User: What is the target, and where does the antibody Fv sit on it?

Target: MSTWEYKVVPAPKKGTKVRGIKGPEERFAHTLETLMNEMGIIGWEFQRVEILPSLERSGLTGTTTEWRNILVFRRPRTEKN

Starting Fv: VH: QVQLQQSDAELVKPGASVKISCKASGYGLTYYAIHWVKQKPEQGLEWIGYIMAVIDEIKYNEKFKGKATLTADKSSSTAYMQLNSLTSEDSAVYFCKMGLRSYWGQGTTLTVSS VL: DIVMTQSQKFMSTSLGNRVSVTCKASQNVGNRVAWFQQKPGQSPKTLIYSASTRNSGVPDRFTGSGSGTDFTLTINNVQSEDLAEYFCQQYYGETTTFGGGTKLEIK

Co-folded model of the target and the binder:
């Protein structure tokens, strides 16, 4: 019986400098591609991007909503008999 | 150009521990799985495990659980492998490896000698 | 664990010939196979990933083929610098494993 495990990863905020890749848009795309391919190598399947609200403390008594960009991955659980 | 630079060769006595480093230059290691591989002379490659820092995931080959401990320092772009309770069976060249398209470190020779 | 078997430990050939190195997985691994070259005294070098995708800088005389359980690295027009040991690797399962290696000798 297969079940799923999930991994939630904060989205990268900026691209990593890479030789031969110019511009912030291209670097950012390369960073995301790297993360997705490396996750795939170790068995994680990309599912979707989400933007979810997170209530965070603001000052001593207040709260604020931070919107978090996240990547969701899953893989089959290894069955343990 | 990405390069993985491993620490120098080690000559150690049985029962000791050693910590081998693998430093990535050119790129950070945050988004890569860093694998460790053992090779004894005239033998094949044996996978020890990986660490993927961005997801705080460490996976070991069952054979090396308790023998090897993998860590990483994102700020210095360095992965580490500690080998404990060394015996002559641990004498080998150890490689770190980054990514699917694979950059390999130069290897670190470990000699365990009484 | 998924066992990767390279049944030929040694192969001998002549310059200009075609040689095929085989690797058999103990279960279906899709196309999640890589091939490495290790020259004497050097660290391994990735030739092929995803069963058939040539890594950057690898001569096109190296080709990978196969899927599922049976995989082949073919070296066309063998050159003297191809003297090396060749390993397959699966990265499908939770753990990765390597074949035992095939040493290529050039007469």
């Amino acid at each position: 019986m297969s079940t799923w495990e999930y991994k939630v990863v904060p989205a990268p905020k900026k691209g990593t400098k890479v030789r031969g890749i110019k511009g912030p848009e291209e670097r950012f795309a390369h960073t995301l591609e790297t993360l997705m391919n490396e996750m795939g190598i170790i068995g994680w399947e990309f599912q979707r991007v989400e933007i979810l609200p997170s209530l965070e403390r603001s000052g001593l008594t207040g709260t604020t909503t931070e919107w978090r960009n996240i990547l969701v991955f899953r893989r089959p659980r290894t069955e343990k008999n | 150009q990405v390069q993985l630079q491993q620490s120098d060769a080690e000559l150690v006595k049985p029962g000791a521990s050693v910590k081998i480093s693998c430093k990535a230059s050119g790129y950070g290691l945050t988004y890569y799985a860093i694998h460790w591989v053992k090779q004894k002379p005239e033998q094949g490659l044996e996978w020890i495990g990986y660490i993927m820092a961005v997801i705080d995931e460490i996976k070991y080959n069952e054979k090396f659980k308790g023998k090897a401990t993998l860590t990483a320092d994102k700020s210095s772009s360095t992965a580490y492998m500690q080998l404990n309770s060394l015996t002559s069976e641990d004498s080998a060249v150890y490689f770190c490896k980054m990514g699917l398209r694979s950059y390999w470190g130069q290897g670190t020779t470990l000699t365990v000698s009484s | 664990d998924i066992v990767m078997t390279q049944s030929q430990k040694f192969m001998s050939t002549s310059l200009g010939n075609r040689v095929s190195v085989t690797c058999k997985a103990s279960q279906n691994v899709g196309n999640r196979v890589a091939w490495f070259q290790q020259k004497p005294g050097q660290s391994p070098k990735t030739l092929i990933y995803s069963a058939s995708t040539r890594n950057s800088g690898v001569p096109d005389r190296f080709t990978g083929s196969g899927s599922g359980t049976d995989f082949t690295l073919t070296i066309n027009n063998v050159q003297s610098e191809d003297l090396a040991e060749y390993f397959c690797q699966q990265y499908y399962g939770e753990t990765t494993t390597f074949g035992g290696g095939t040493k290529l000798e050039i007469k």

Model: The target is a DUF4177 domain-containing protein from Rhodobacterales. The site centres on a helix carrying Thr34, Leu35, Glu38, Met39, Ile41 and Ile42, flanked by loops and strands. All structures and binding effects here come from prediction, not laboratory measurement. Numbering is sequential along each chain; binder residues are marked VH or VL, and unmarked residues are the target's. The starting Fv is the first template.

User: What does VH Tyr27Leu/Tyr32Asn do?

Model: The predicted effect is negative. In the template, VH Tyr27 rests on Val18, and VH Tyr32 on Thr34 and Glu38. The mutant cannot be placed reliably, so its contacts are unknown. Losing aromatic surface may matter, but the edits cannot be separated.

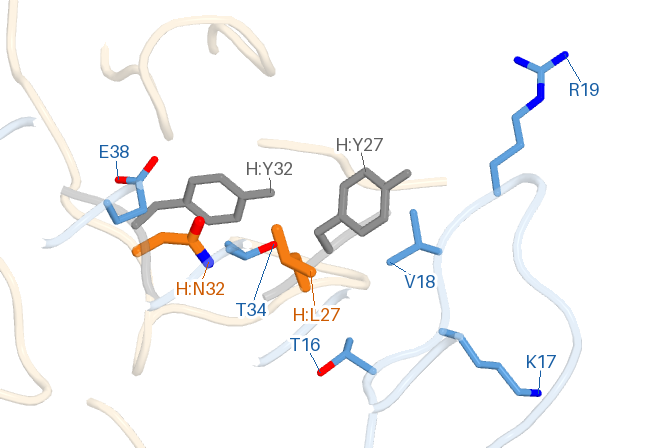
VH Tyr27Leu/Tyr32Asn near Val18, Thr34 and Glu38, with old side chains gray, new ones orange and target residues blue. Dashes in these pictures mark polar contacts in a single prediction; the text counts only contacts that most of the models share.

User: And VH Leu100Ile, in CDR-H3?

Model: Predicted binding is essentially unchanged. Leucine touches Ile41 and hydrogen-bonds to Glu38 through its backbone. Isoleucine, similarly hydrophobic, keeps the Ile41 contact but not the bond. The template stays.

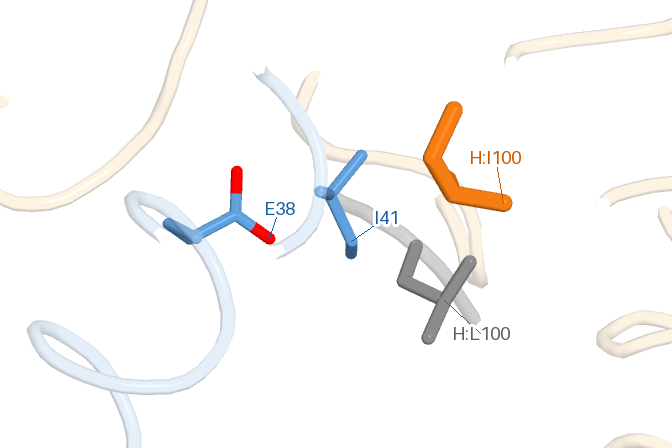
VH Leu100Ile beside Glu38 and Ile41.

User: What about VH Ala33Leu/Met52Tyr?

Model: This mutant is predicted to bind more tightly and becomes the template. VH Leu33 keeps alanine's backbone bond to Glu38 and adds packing against Glu38, Ile41 and Ile42. VH Tyr52 keeps methionine's contacts with Glu38 and Met39, reaches Ile42 and hydrogen-bonds to the Leu35 backbone.

VH Val54 also gains Leu35, while VH Tyr32 loses Glu38 and VL Tyr91 loses Ile41. Fuller coverage of the helix's hydrophobic face probably helps, though neither edit can be credited alone.

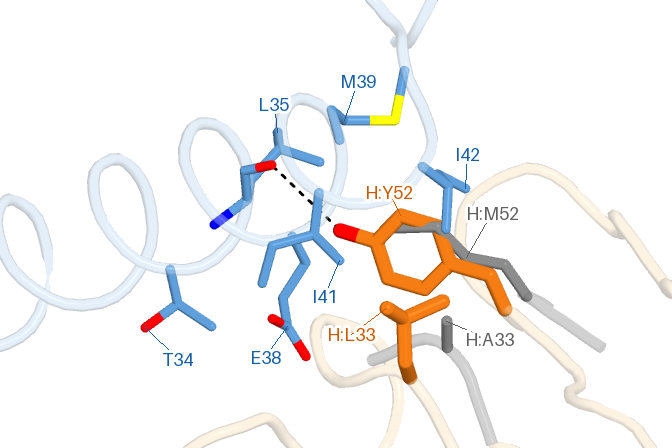
VH Ala33Leu/Met52Tyr against Leu35, Glu38, Met39, Ile41 and Ile42.

User: How does VH Tyr32Asn/VL Arg32Gly fare?

Model: The predicted effect is neutral, so the template stays. Asparagine only grazes Thr34 and Glu38, where tyrosine leans on Thr34. VL Arg32 merely brushes Gly40 and Ile41 in this template, and glycine makes no lasting contact. VH Tyr27 gains packing and a hydrogen bond with His30, which may compensate.

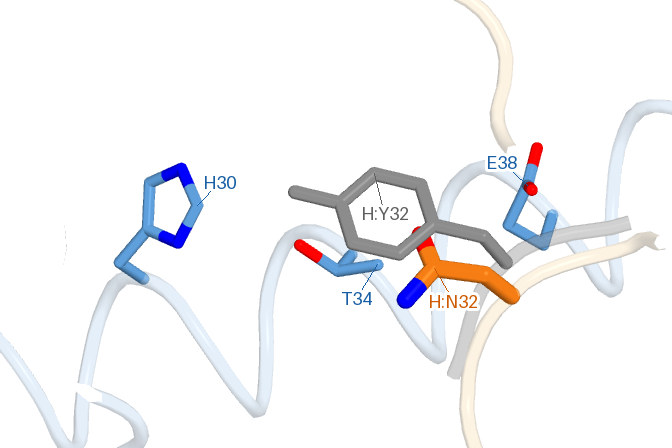
VH Tyr32Asn near His30, Thr34 and Glu38.

User: What happens with VH Tyr32Pro?

Model: It brings a large predicted loss. Proline gives up the Thr34 contact and the Fv shifts. VH Tyr31 leaves Pro12, Thr31 and Leu35, while VH Tyr27 moves onto Thr34 and Glu38. Proline restricts the backbone and lacks an amide hydrogen, so it plausibly distorts CDR-H1.

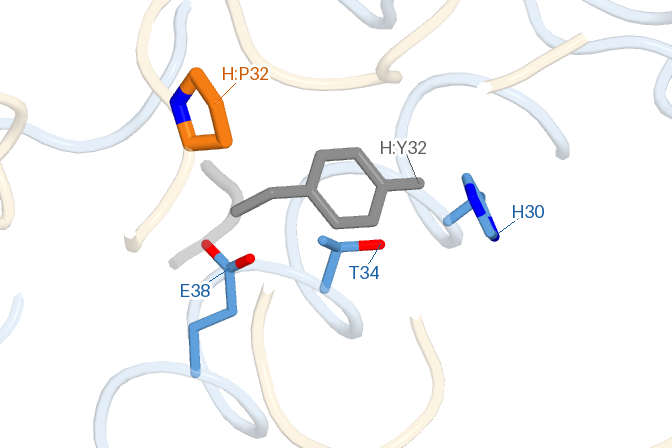
VH Tyr32Pro near Thr34 and Glu38.

User: And VH Tyr27Arg/Tyr32Gln?

Model: The mutant is predicted to bind more weakly. Glutamine preserves the Thr34 contact, but arginine only skims Val18 and His30, where VH Tyr27 sits against Val18. VH Ile55 picks up Val9. A flexible, charged side chain may suit the nonpolar Val18 poorly, although the glutamine could also contribute.

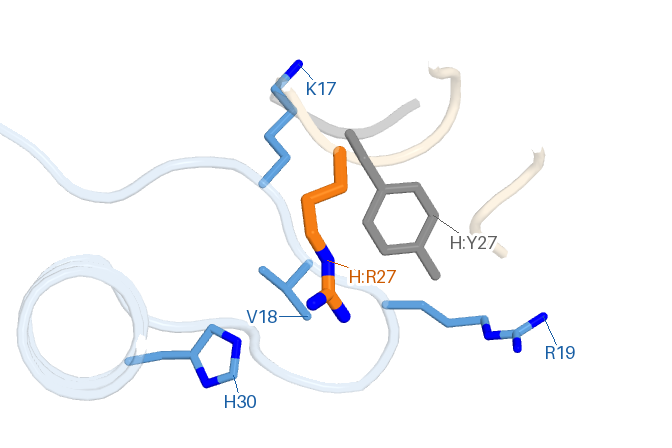
VH Tyr27Arg near Val18 and His30.

User: What does VH Leu33Lys/Ile55Glu do?

Model: The predicted effect is strongly negative, and no dependable pose emerges. In the template, VH Leu33 covers Glu38, Ile41 and Ile42, while VH Ile55 lies against Lys7, Met39 and Trp44. Although each new charge could find an opposite one nearby, burying them among hydrophobic side chains is likely costly.

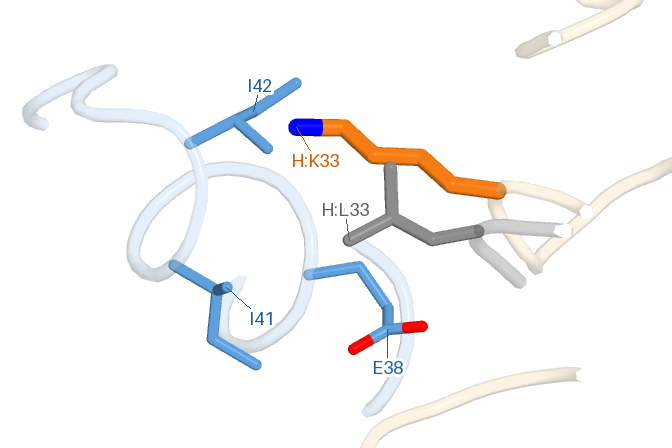
VH Leu33Lys overlaid on the template's pose, beside Glu38, Ile41 and Ile42.

User: How about VH Gly28Asp/VL Thr96Asn?

Model: This is a predicted gain, and both edits enter the template. Glycine has no stable contact, whereas VH Asp28 settles against Thr16, which VH Tyr31 now touches too. VL position 96 stays clear of the target with either residue. Extending CDR-H1 onto the Thr16 loop is the visible explanation, but an indirect contribution from VL Asn96 remains possible.

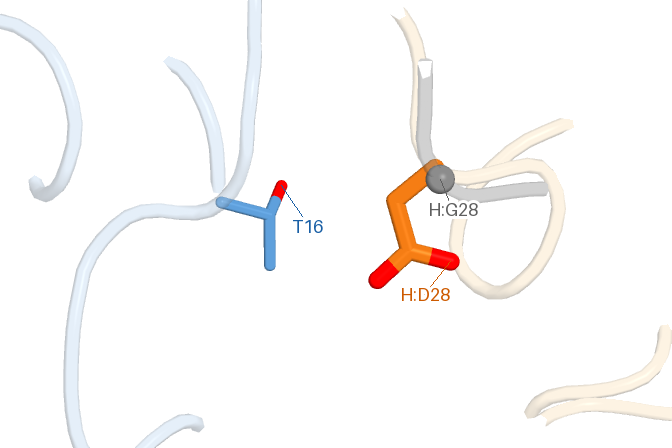
VH Gly28Asp beside Thr16.

User: What about VH Tyr52Trp/Ile55Leu?

Model: It is predicted to bind much more weakly, with no trustworthy placement. Tryptophan is bulkier than VH Tyr52 and lacks the hydroxyl that could bond to the Leu35 backbone. Leucine changes the branching that VH Ile55 presents to Lys7, Met39 and Trp44. Either could spoil a close fit.

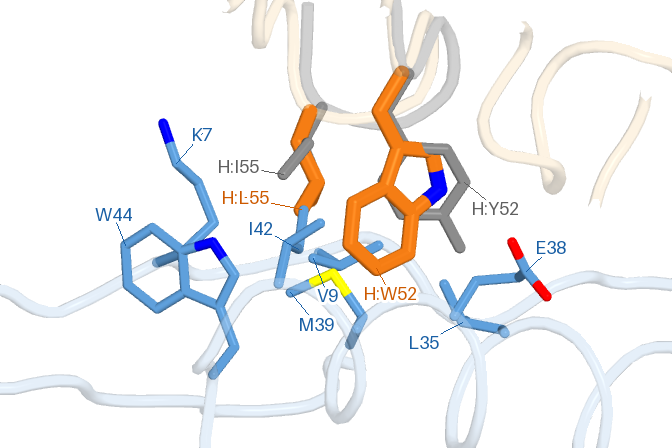
VH Tyr52Trp/Ile55Leu overlaid on the template's pose, near Lys7, Leu35, Met39 and Trp44.

User: And VH Leu33Ala/Tyr52Ile?

Model: A large loss is predicted, and the pose is uncertain. Both of the template's side chains meet Glu38 and Ile42, and both replacements are smaller. Alanine at VH position 33 is compatible with the starting pose, so the trouble may be isoleucine or the combined loss of coverage.

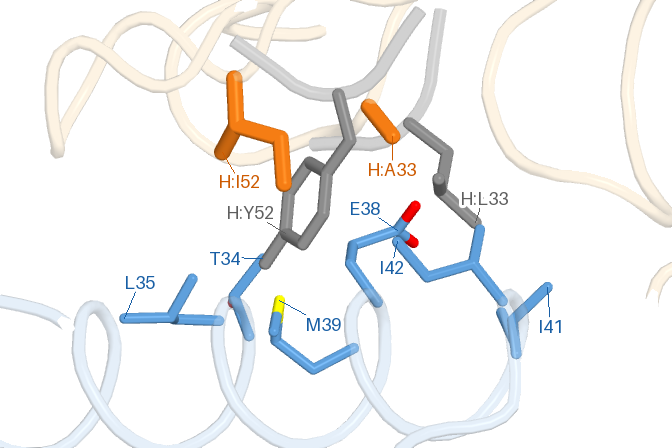
VH Leu33Ala/Tyr52Ile near Leu35, Glu38, Ile41 and Ile42.

User: What happens with VH Tyr31Asp/Val54Leu?

Model: The predicted effect is negative. VH Tyr31 spans Pro12, Thr16, Thr31 and Leu35, while aspartate only brushes Thr16, Thr34 and Glu38. VH Leu54 touches Leu35 as valine does. Elsewhere, VH Asp28 loses Thr16 and VH Tyr52 loses Ile42. The missing ring is the likelier cause, though this pair does not isolate it.

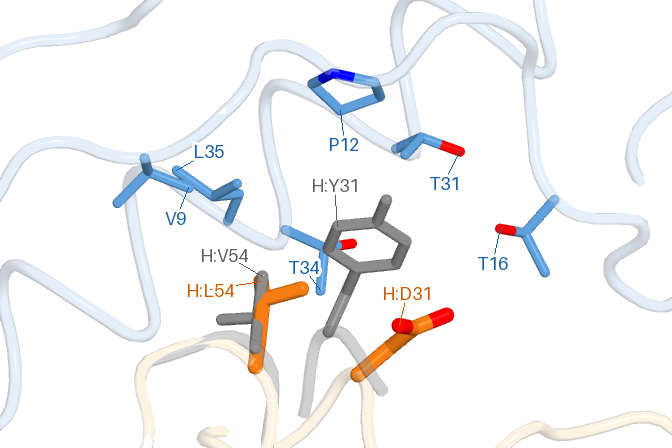
VH Tyr31Asp/Val54Leu near Pro12, Thr16, Thr31 and Leu35.

User: How does VH Tyr32Phe/VL Arg32Tyr fare?

Model: Weaker binding is predicted. Phenylalanine retains tyrosine's contact with Thr34. VL Arg32 hydrogen-bonds to the Ile41 backbone in this template, and its replacement makes no sustained contact. That bond is the visible loss, but either edit could be responsible.

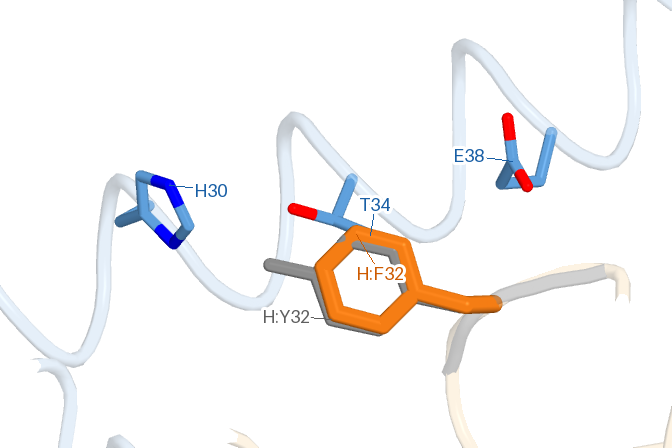
VH Tyr32Phe near His30, Thr34 and Glu38.

User: And VH Tyr32Ala?

Model: This is a predicted loss. Alanine only just reaches Thr34 and Glu38. VH Tyr31 loses Thr16, and VH Glu57 loses its hydrogen bond to Trp44. New bonds from VH Tyr27 to Thr34 and from the VH Leu100 backbone to Glu38 apparently do not make up for these changes.

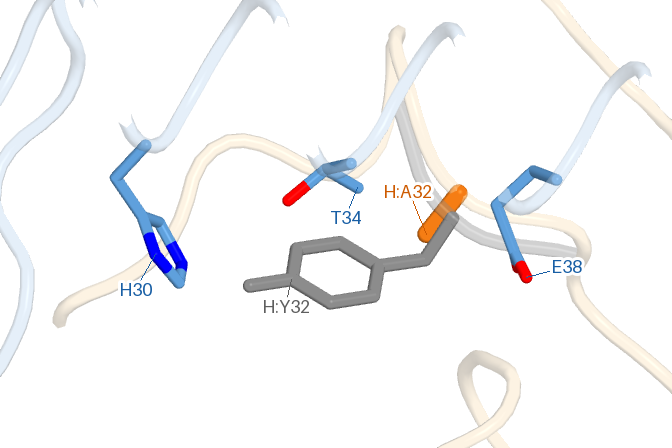
VH Tyr32Ala near Thr34 and Glu38.

User: What does VH Tyr31Thr do?

Model: The mutant is predicted to bind more weakly. Threonine keeps Thr16 but lets go of Pro12, Thr31 and Leu35. VH Asp28, VH Tyr52 and VH Val54 also lose Thr16, Ile42 and Leu35, respectively. As with aspartate, a small side chain seems unable to bridge loop and helix the way the ring does.

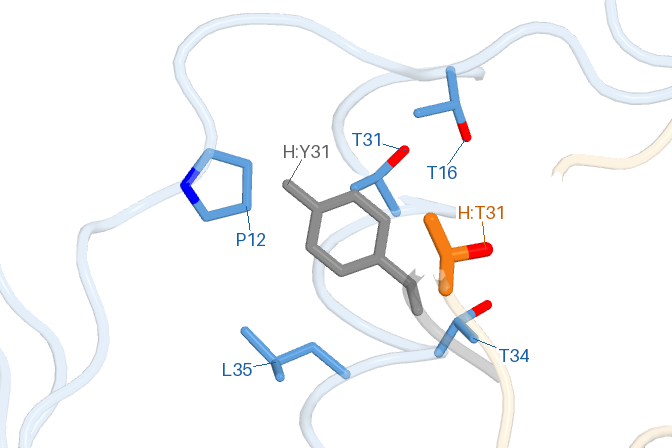
VH Tyr31Thr near Pro12, Thr16, Thr31 and Leu35.

User: What about VL Arg32Tyr alone?

Model: Little change is predicted, and the template stays. The bond to the Ile41 backbone disappears with nothing in its place, so it seems dispensable. This points to VH Tyr32Phe, alone or in combination, as the source of the paired mutant's predicted loss. The contacts do not explain why the hydroxyl would matter.

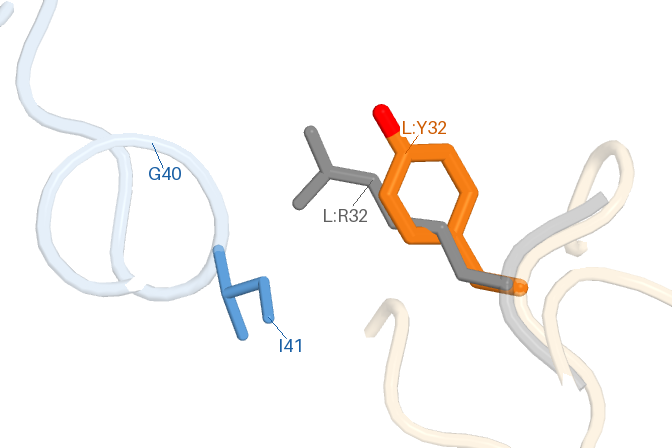
VL Arg32Tyr beside Gly40 and Ile41.

User: And VH Val54Ile?

Model: The predicted effect is neutral. Valine rests on Leu35, while isoleucine lightly touches both Val9 and Leu35. The extra carbon seems tolerated without improving the fit, and the template keeps valine.

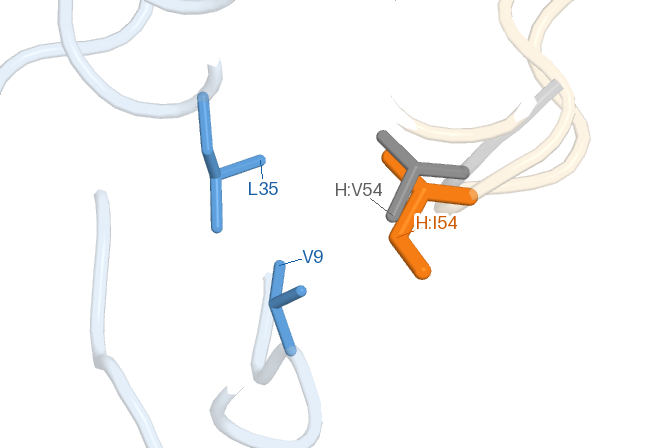
VH Val54Ile near Val9 and Leu35.

User: What happens with VL Glu94Arg, in CDR-L3?

Model: The predicted effect is positive, and this becomes the template. Glutamate contacts Thr78 in the starting Fv but has no persistent partner in the outgoing template. Arginine lies against Ice-free nonpolar surface at Ile42 and against Arg75. Its charge sits close to that of Arg75, which should repel it. The added packing may outweigh that cost, perhaps eased by VH Glu57, which forms a salt bridge with Arg75.

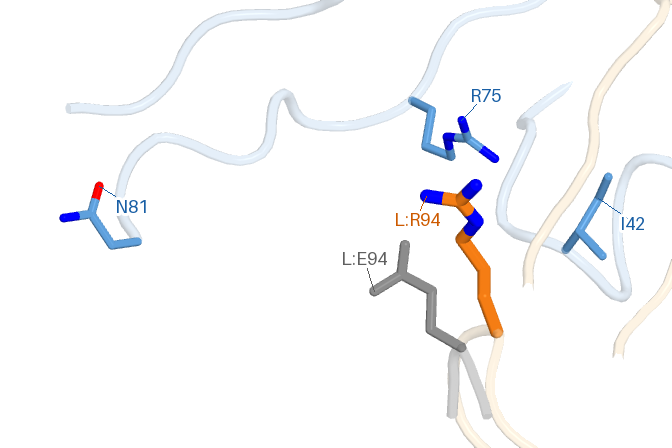
VL Glu94Arg near Ile42 and Arg75.

User: How about VH Tyr52Trp/VL Arg94Leu?

Model: It is predicted to bind far more weakly. The Fv shifts, and tryptophan lies on Lys7, Val9 and Met39, without tyrosine's contacts to Leu35, Glu38 and Ile42. Leucine leaves Ile42 and Arg75 and only grazes Asn81. VH Tyr31 loses Thr31 and Leu35, VH Asp28 loses Thr16, and VH Tyr27 moves onto Thr16, His30 and Thr34. Both mutants with VH Trp52 fare badly, suggesting it is too bulky, though it never appears alone.

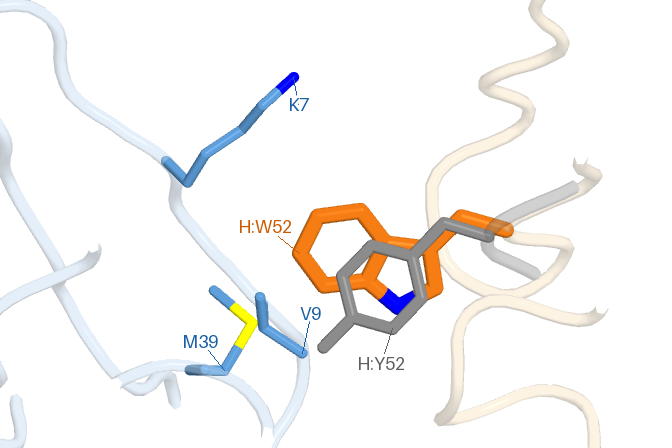
VH Tyr52Trp near Lys7, Val9 and Met39, with the template overlaid on the mutant's pose.

User: Which design is best overall?

Model: It is the template carrying VH Gly28Asp/Ala33Leu/Met52Tyr and VL Glu94Arg/Thr96Asn. It is predicted to bind much more tightly than the starting Fv, with a confidently modelled interface.

Final Fv: VH: QVQLQQSDAELVKPGASVKISCKASGYDLTYYLIHWVKQKPEQGLEWIGYIYAVIDEIKYNEKFKGKATLTADKSSSTAYMQLNSLTSEDSAVYFCKMGLRSYWGQGTTLTVSS VL: DIVMTQSQKFMSTSLGNRVSVTCKASQNVGNRVAWFQQKPGQSPKTLIYSASTRNSGVPDRFTGSGSGTDFTLTINNVQSEDLAEYFCQQYYGRTNTFGGGTKLEIK

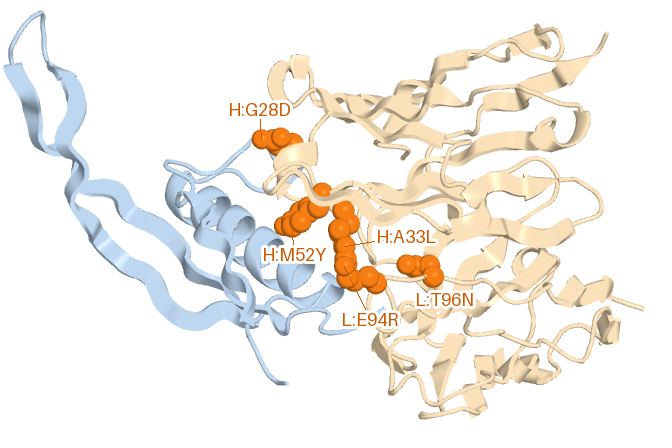
The whole final complex, with the target pale blue, the binder pale orange and side chains that differ from the start as orange spheres.

User: What does this target want from a binder?

Model: The predictions favor close, largely hydrophobic coverage of the helix. VH Leu33 and VH Tyr52 supply it around Glu38 and Ile42, with hydrogen bonds to Glu38 and the Leu35 backbone. VH Tyr31 bridges loop and helix, VH Tyr27 covers Val18, and VH Ile55 fits against Met39 and Trp44. Tyrosine is the safest choice at VH position 32, although asparagine is tolerated in one pairing.

Toward the edges, the predictions favor VH Asp28 at Thr16, introduced together with VL Asn96, and the long side chain of VL Arg94 at Ile42. VH Glu57 keeps its bonds to Trp44 and Arg75. VH positions 54 and 100 accept isoleucine, and VL position 32 appears permissive.

They disfavor proline or alanine at VH position 32 and small side chains at VH position 31. On the evidence of paired edits, they also argue against charges at VH positions 33 and 55, and tryptophan or isoleucine at VH position 52.